# Editing a nanobody against a SPOR domain-containing protein

The target is a SPOR domain-containing protein from a Peptococcaceae bacterium.

Target sequence: MADWINGPCFYVSCVDGDKFVLLAGPFRTHQEALDLVDKAAKLACKLDRKAAFYSFGTVKMADGHKQGILNKYLGV

Starting nanobody, numbered sequentially rather than by an antibody scheme: QVQLVESGGGLVQAGGSLRLSCVVSGSINSRSKHGWYRQAPGKQRELVAAIIFDEFTNYVDSVKGRFTISKDNAKKTVYLQMNSLKPEDTADYFCNLQLLYAYSGQVWGQGTQVTVSS

The predicted pose of the binder on its target:
Amino acid sequence: MADWINGPCFYVSCVDGDKFVLLAGPFRTHQEALDLVDKAAKLACKLDRKAAFYSFGTVKMADGHKQGILNKYLGV
Amino acid sequence: QVQLVESGGGLVQAGGSLRLSCVVSGSINSRSKHGWYRQAPGKQRELVAAIIFDEFTNYVDSVKGRFTISKDNAKKTVYLQMNSLKPEDTADYFCNLQLLYAYSGQVWGQGTQVTVSS
Repeated sequence: MADWINGPCFYVSCVDGDKFVLLAGPFRTHQEALDLVDKAAKLACKLDRKAAFYSFGTVKMADGHKQGILNKYLGV
Repeated sequence: QVQLVESGGGLVQAGGSLRLSCVVSGSINSRSKHGWYRQAPGKQRELVAAIIFDEFTNYVDSVKGRFTISKDNAKKTVYLQMNSLKPEDTADYFCNLQLLYAYSGQVWGQGTQVTVSS
């Protein structure tokens, strides 16, 4: 399981209509999150057909105390 | 730059079918999601169908079972097959391309009008 990060960090994220979801992270660098966008998005689509409507990307957060909801499945 | 050109719209009787085409031209340097949106007079534009990773699709409930999105990578063309058309499907239909990792990186076509008469 990924440890939390005190301070700025990055996540793979998506927008599901009116809600914002952290899919993977936290990561210390933007590139780490970028490298996982495709894998996280494909996994989301396999788990939920509605994910084909979502917008996927990355986000910078003030801290990394929350875990991405797909972390355990992605092995991060 | 990437450009999208829609075609295939027109006037059709209720119960009929149309196939919309969206030809993608120019350079694409990242993975993308393709979608079809529609906008009827006096209404907001709505996402109707999307395909991502050439595999995963979703549709708005009002068109499920009637519309099919598909992609031909060799022709750089995205299709919307529209069957069992209803007057409420009347709208301008727009092809959309969204870069996967850029929430605001969208490209739109000019639109193609679909009119379904009763």

All structures and binding effects described here are computed, not measured.

## CDR2 and CDR3 at the target surface

Problem: What does N58->T, in the binder's CDR2, do to the starting design?

Solution: Predicted binding is greatly reduced. N58 rests against target R49 and F53, whereas the threonine version finds no reliable pose. Threonine is similar in size but branches near the backbone, so shape may matter here. The starting design remains the incumbent.

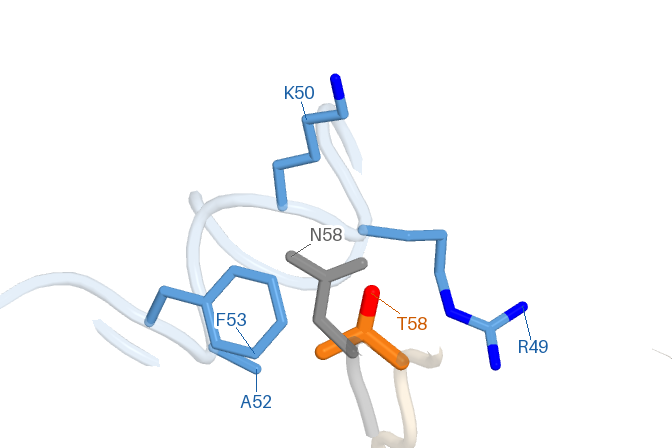
Binder edit N58->T beside target R49, K50, A52 and F53, with the old side chain gray, the new one orange and target residues blue. Dashes in these pictures mark polar contacts in a single prediction; the discussion ignores those that don't recur across predictions.

Problem: How does Y101->G, in the binder's CDR3, fare?

Solution: The modelled interaction gets stronger. The tyrosine only grazes target L34, V37, F56 and G57, while glycine forms a backbone-to-backbone hydrogen bond with target F56. Binder Y103 also gains a hydrogen bond to the backbone of target C14, and binder N58 reaches target K50. Removing the ring probably lets the loop settle against the target's strand. This candidate becomes the incumbent.

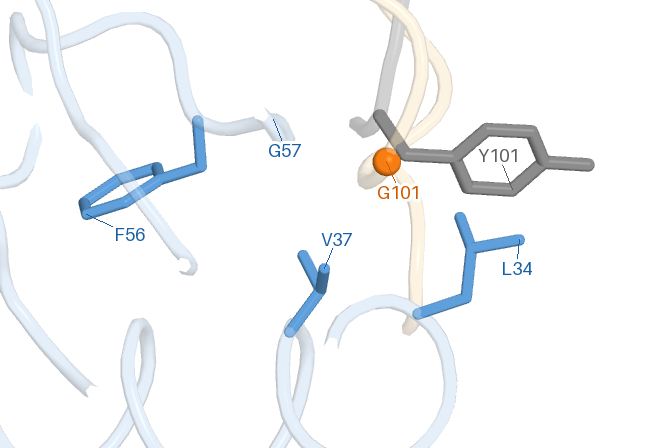
Binder edit Y101->G near target L34, V37, F56 and G57.

Problem: What follows from N58->Q and Y59->P in CDR2, with G101->F in CDR3?

Solution: The candidate is a far poorer predicted binder. In the incumbent, N58 lies against target K50 and F53, Y59 brushes target F53, and G101 makes its backbone bond. The edited binder cannot be placed with confidence. A longer amide, a backbone-constraining proline or the restored ring could each be responsible.

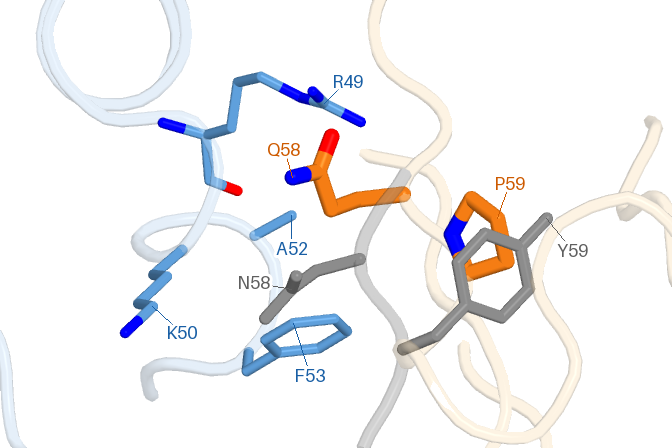
Binder edits N58->Q and Y59->P near target R49, K50, A52 and F53.

## CDR1 and CDR2 along the helices

Problem: What is the effect of R31->A in the binder's CDR1?

Solution: Predicted binding is essentially unchanged. Arginine packs against target D38 and forms a salt bridge with it, while alanine hardly reaches it. Binder N58 also loses contact with target K50. The salt bridge seems dispensable, perhaps because water competes well for these charges. The incumbent keeps R31.

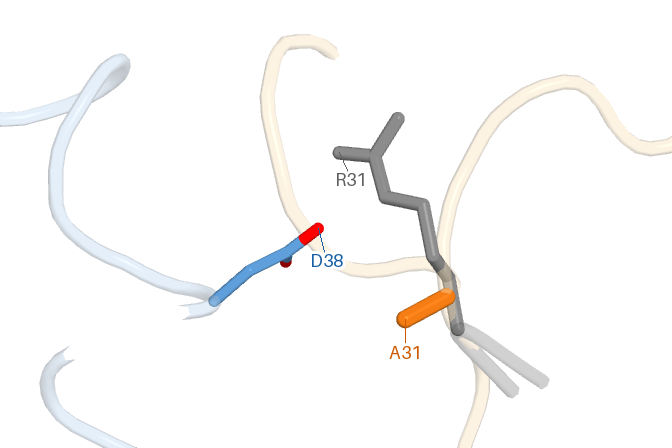
Binder edit R31->A beside target D38.

Problem: How does R31->Q in CDR1 work alongside I52->L and Y59->L in CDR2?

Solution: Predicted affinity decreases sharply. Q31 still meets target D38, without a salt bridge. Binder I52 sits against target A52 and F56, whereas leucine sits against C45 and A52. Position 59 still skims target F53, and binder N58 leaves target K50. Since alanine is tolerated at 31, the CDR2 edits are likelier causes, although neither is isolated.

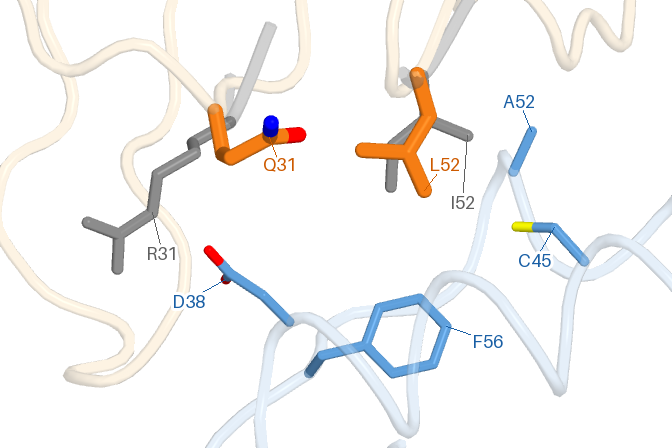
Binder edits I52->L and R31->Q with target D38, C45, A52 and F56.

Problem: What happens with F56->M in the binder's CDR2?

Solution: The modelled interaction gets much weaker. The binder's phenylalanine lies across target C45, K46 and R49, and methionine yields no dependable pose. A flat ring can cover the carbon stretches of lysine and arginine, which a thin, flexible chain probably does less well. The incumbent stands.

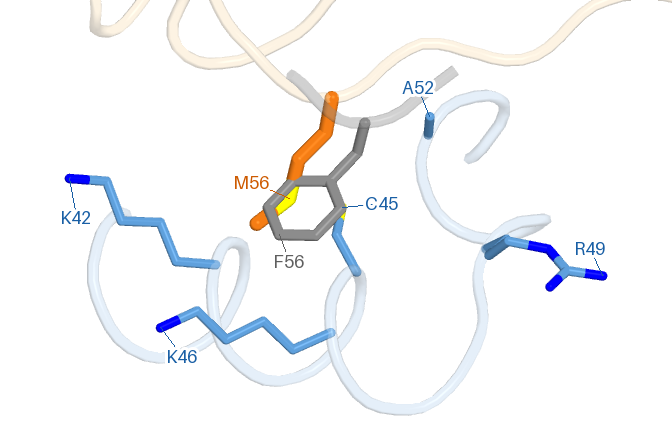
Binder edit F56->M among target K42, C45, K46, R49 and A52.

## CDR3 and the patch around target F53

Problem: Where does Q98->T, in the binder's CDR3, leave the design?

Solution: It comes out about level in the prediction. Glutamine hydrogen-bonds to target S55, and the shorter threonine makes no lasting contact. That bond apparently adds little, though the incumbent retains Q98.

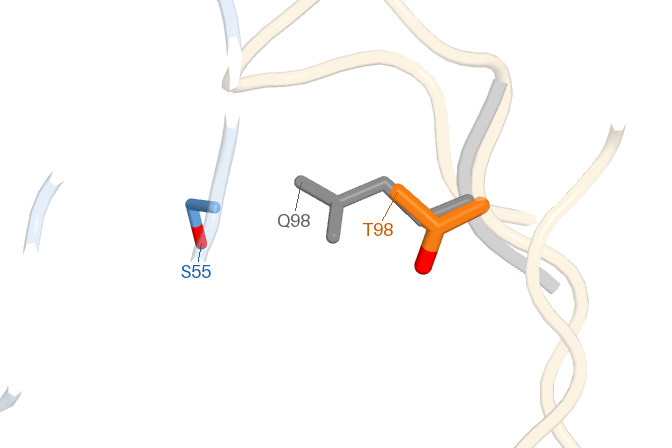
Binder edit Q98->T near target S55.

Problem: How does L100->I, also in CDR3, compare with the incumbent?

Solution: Predicted affinity increases. Both residues lightly touch target V37, D38, A41 and F56, and binder N58 loses its contact with target K50, so the contacts do not explain the gain. Isoleucine's branching near the backbone may favor an extended shape beside G101. The new incumbent carries I100 and G101.

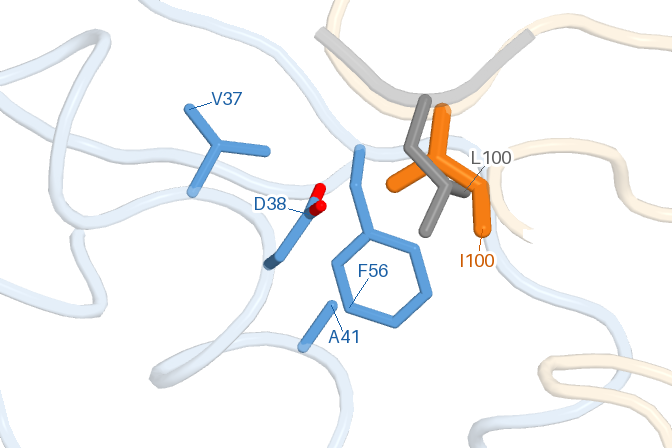
Binder edit L100->I facing target V37, D38, A41 and F56.

Problem: What does the neighboring CDR3 edit L99->R do?

Solution: Predicted binding stays about the same. Leucine has no persistent target contact, and arginine merely brushes target F56. Binder Q98 gains packing against target S55, and binder Y103 against target S13, to no evident benefit. Position 99 seems peripheral enough to accept a charge, and the incumbent keeps leucine.

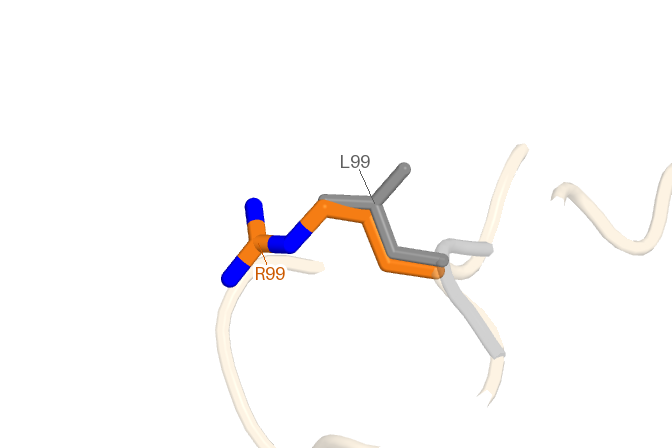
Binder edit L99->R, with no target residue close enough to draw.

Problem: How do A50->T and Y59->T in CDR2 fare with A102->L in CDR3?

Solution: The candidate comes out behind in the prediction. T50 keeps alanine's packing against target F53 and adds a hydrogen bond to the backbone of target A52. T59 still grazes target F53, and L102 adds a light touch on target G57 to that on F56. Binder N58, however, loses target R49. The extra bond does not ensure a gain, and no single edit can be blamed.

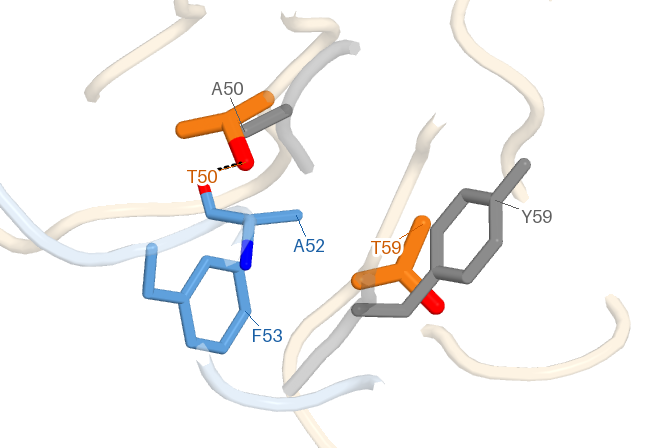
Binder edits A50->T and Y59->T beside target A52 and F53.

Problem: What comes of I100->V in the binder's CDR3?

Solution: Predicted affinity holds roughly steady. Valine makes the same light contacts with target V37, D38, A41 and F56. It shares isoleucine's branching, which supports the idea that shape matters more than length here. I100 stays in the incumbent.

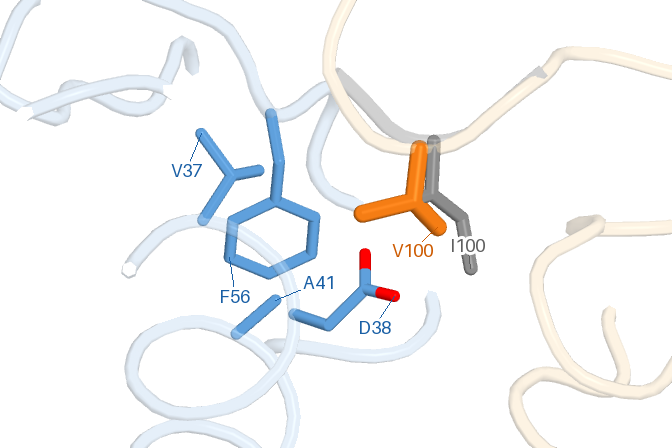
Binder edit I100->V facing target V37, D38, A41 and F56.

## The loops across helix and strand

Problem: What results from T57->S and N58->Y in CDR2, plus I100->H in CDR3?

Solution: Predicted binding is heavily reduced. In the incumbent, T57 skims target R49 and A52, N58 rests on target R49 and F53, and I100 borders the mostly nonpolar patch around target V37. The candidate has no trustworthy pose. Either new ring might crowd its site, but this combination cannot separate the effects.

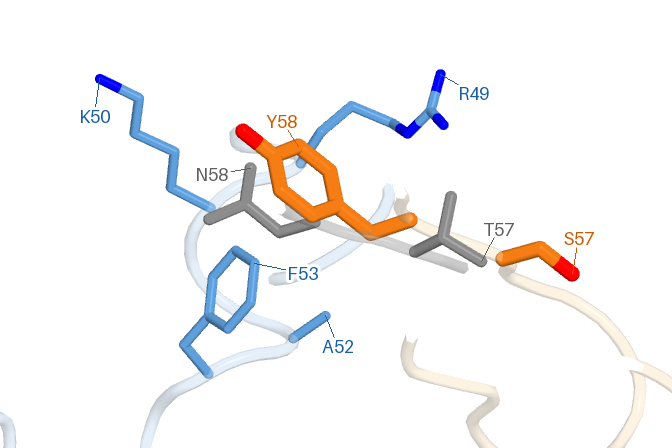
Binder edits N58->Y and T57->S near target R49, K50, A52 and F53.

Problem: How does the design respond to R31->E in CDR1, with I100->T and G101->P in CDR3?

Solution: The modelled interaction gets weaker. E31 trades the salt bridge for a like charge near target D38, and T100 grazes only that residue. P101 packs against target A41 and F56 but loses the backbone bond, plausibly because proline has no amide hydrogen.

Elsewhere, binder K33 gains a bond to the backbone of target A52, and binder F53 shifts from target D38 toward C45. Binder N58 loses target R49, and binder Y103 loses its bond to the backbone of target S13. The cost cannot be assigned to one edit, and the incumbent stands.

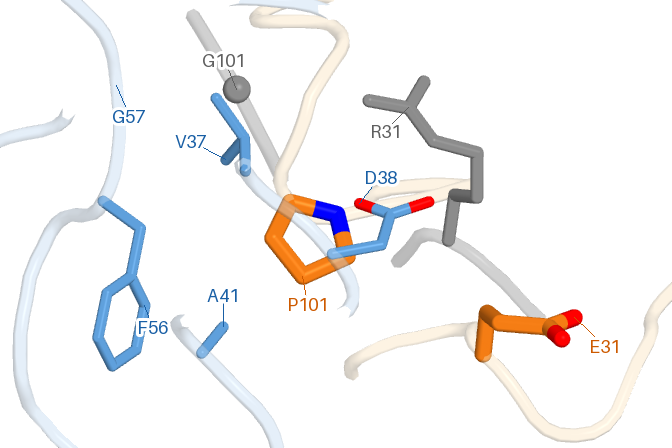
Binder edits G101->P and R31->E with target V37, D38, A41, F56 and G57.

Problem: What does the CDR2 edit N58->Y do alone?

Solution: The candidate falls far behind in the prediction. Asparagine's packing against target R49 and F53 gives way to an unresolved pose. This edit could by itself account for the result with T57->S and I100->H. Threonine is also disfavored alone, and glutamine in combination, suggesting a close fit to asparagine's small, unbranched stem and flat amide.

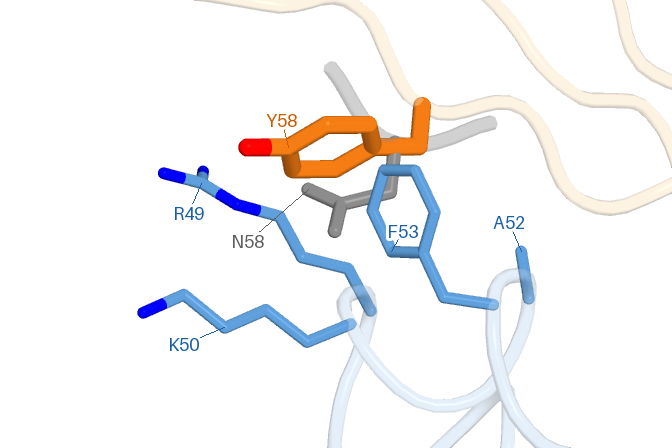
Binder edit N58->Y beside target R49, K50, A52 and F53.

Problem: How do the CDR2 edits A50->G, I52->F and F56->I fare together?

Solution: They give a much poorer predicted binder. In the incumbent, A50 meets target F53, I52 meets target A52 and F56, and binder F56 covers target C45, K46 and R49. No convincing pose emerges after editing. Moving the ring from 56 to 52 apparently does not preserve the fit, although the individual effects remain unknown.

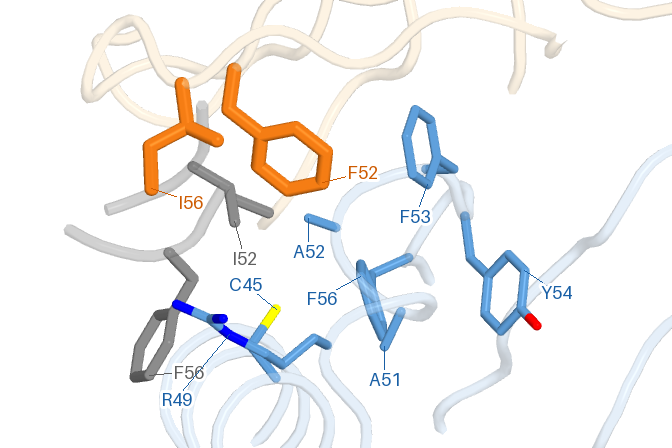
Binder edits I52->F and F56->I among target C45, R49, A52, F53 and F56.

Problem: What is the result of Y103->N in the binder's CDR3?

Solution: Predicted affinity decreases. Tyrosine hydrogen-bonds to the backbone of target S13, C14 and G57 and to the S13 side chain, while packing against target V15, S55, F56 and G57. Asparagine keeps no stable contact, presumably lacking the reach and the ring surface. The incumbent retains Y103.

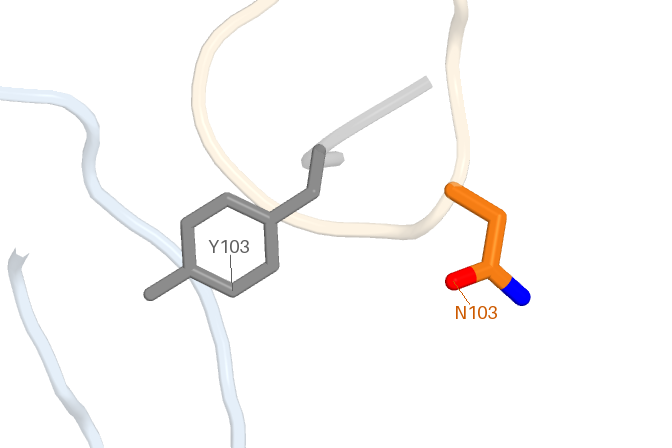
Binder edit Y103->N, with the old binder laid onto the new pose and no target residue close enough to draw.

Problem: What follows from F53->L in CDR2, with I100->L and G101->S in CDR3?

Solution: The modelled interaction becomes far weaker. The incumbent's F53 lies against target D38, A41 and K42, I100 lightly touches the area around target V37, and G101 bonds to the backbone of target F56. The candidate's placement is uncertain. Leucine at 100 is already less favored, but losing the ring or the glycine may contribute too.

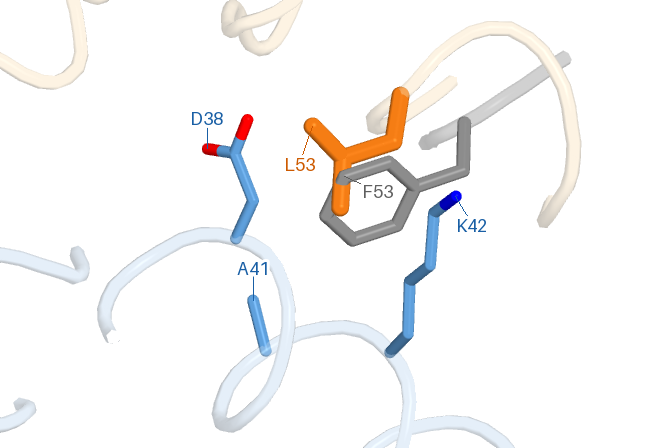
Binder edit F53->L beside target D38, A41 and K42.

Problem: How do the CDR1 edits N29->T, R31->K and K33->R compare with the incumbent?

Solution: Predicted binding is improved. Position 29 has no regular target contact before or after, and K31 only brushes target D38, giving up the salt bridge. Binder K33 bonds to the backbone of target F53 and Y54, whereas R33 bonds only to that of F53. Binder Y103 gains packing against target S13. These contacts offer no clear explanation, and the credit belongs to the group. This candidate becomes the incumbent.

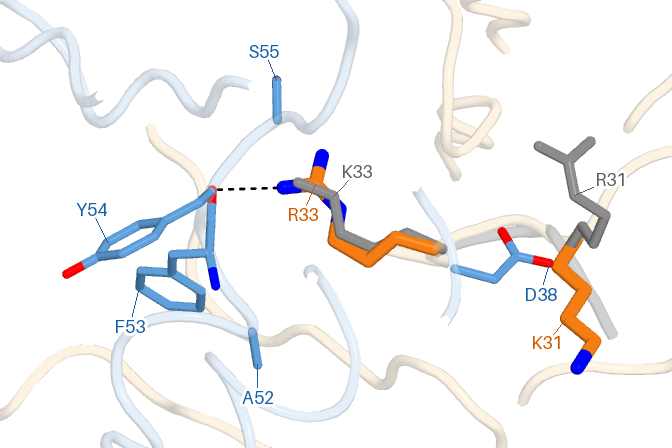
Binder edits K33->R and R31->K with target D38, A52, F53, Y54 and S55.

## The whole interface

The best design carries N29->T, R31->K, K33->R, L100->I and Y101->G. It is a far better predicted binder than the start, with a confidently modelled interface.

Final sequence: QVQLVESGGGLVQAGGSLRLSCVVSGSITSKSRHGWYRQAPGKQRELVAAIIFDEFTNYVDSVKGRFTISKDNAKKTVYLQMNSLKPEDTADYFCNLQLIGAYSGQVWGQGTQVTVSS

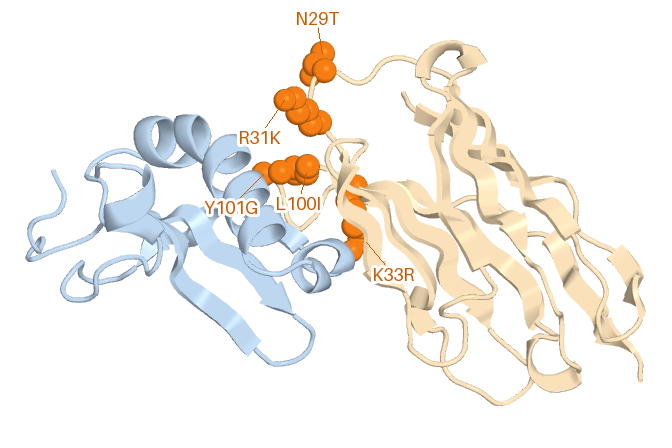
The final complex, with the target pale blue, the binder pale orange and side chains that differ from the start as orange spheres.

Along the target's helices, the predictions favor an aromatic ring at binder 56, covering target K42, C45, K46 and R49. Binder F53 and I52 pack nearby and are worth retaining, though they are changed only in combinations. Target F53 is surrounded by binder L47, A50, N58 and V60, with asparagine preferred at 58, while binder R33 bonds to its backbone.

At the target's strands, the predictions favor glycine at binder 101 for backbone pairing with target F56, and isoleucine or valine at 100. Tyrosine suits binder 103, bonding to target S13 and C14 and packing against V15 and S55 through G57. The salt bridge to target D38 and the hydrogen bond to target S55 appear optional. The changes to avoid are replacing binder N58, removing the ring at binder 56 or 103, and putting a bulky side chain at 101.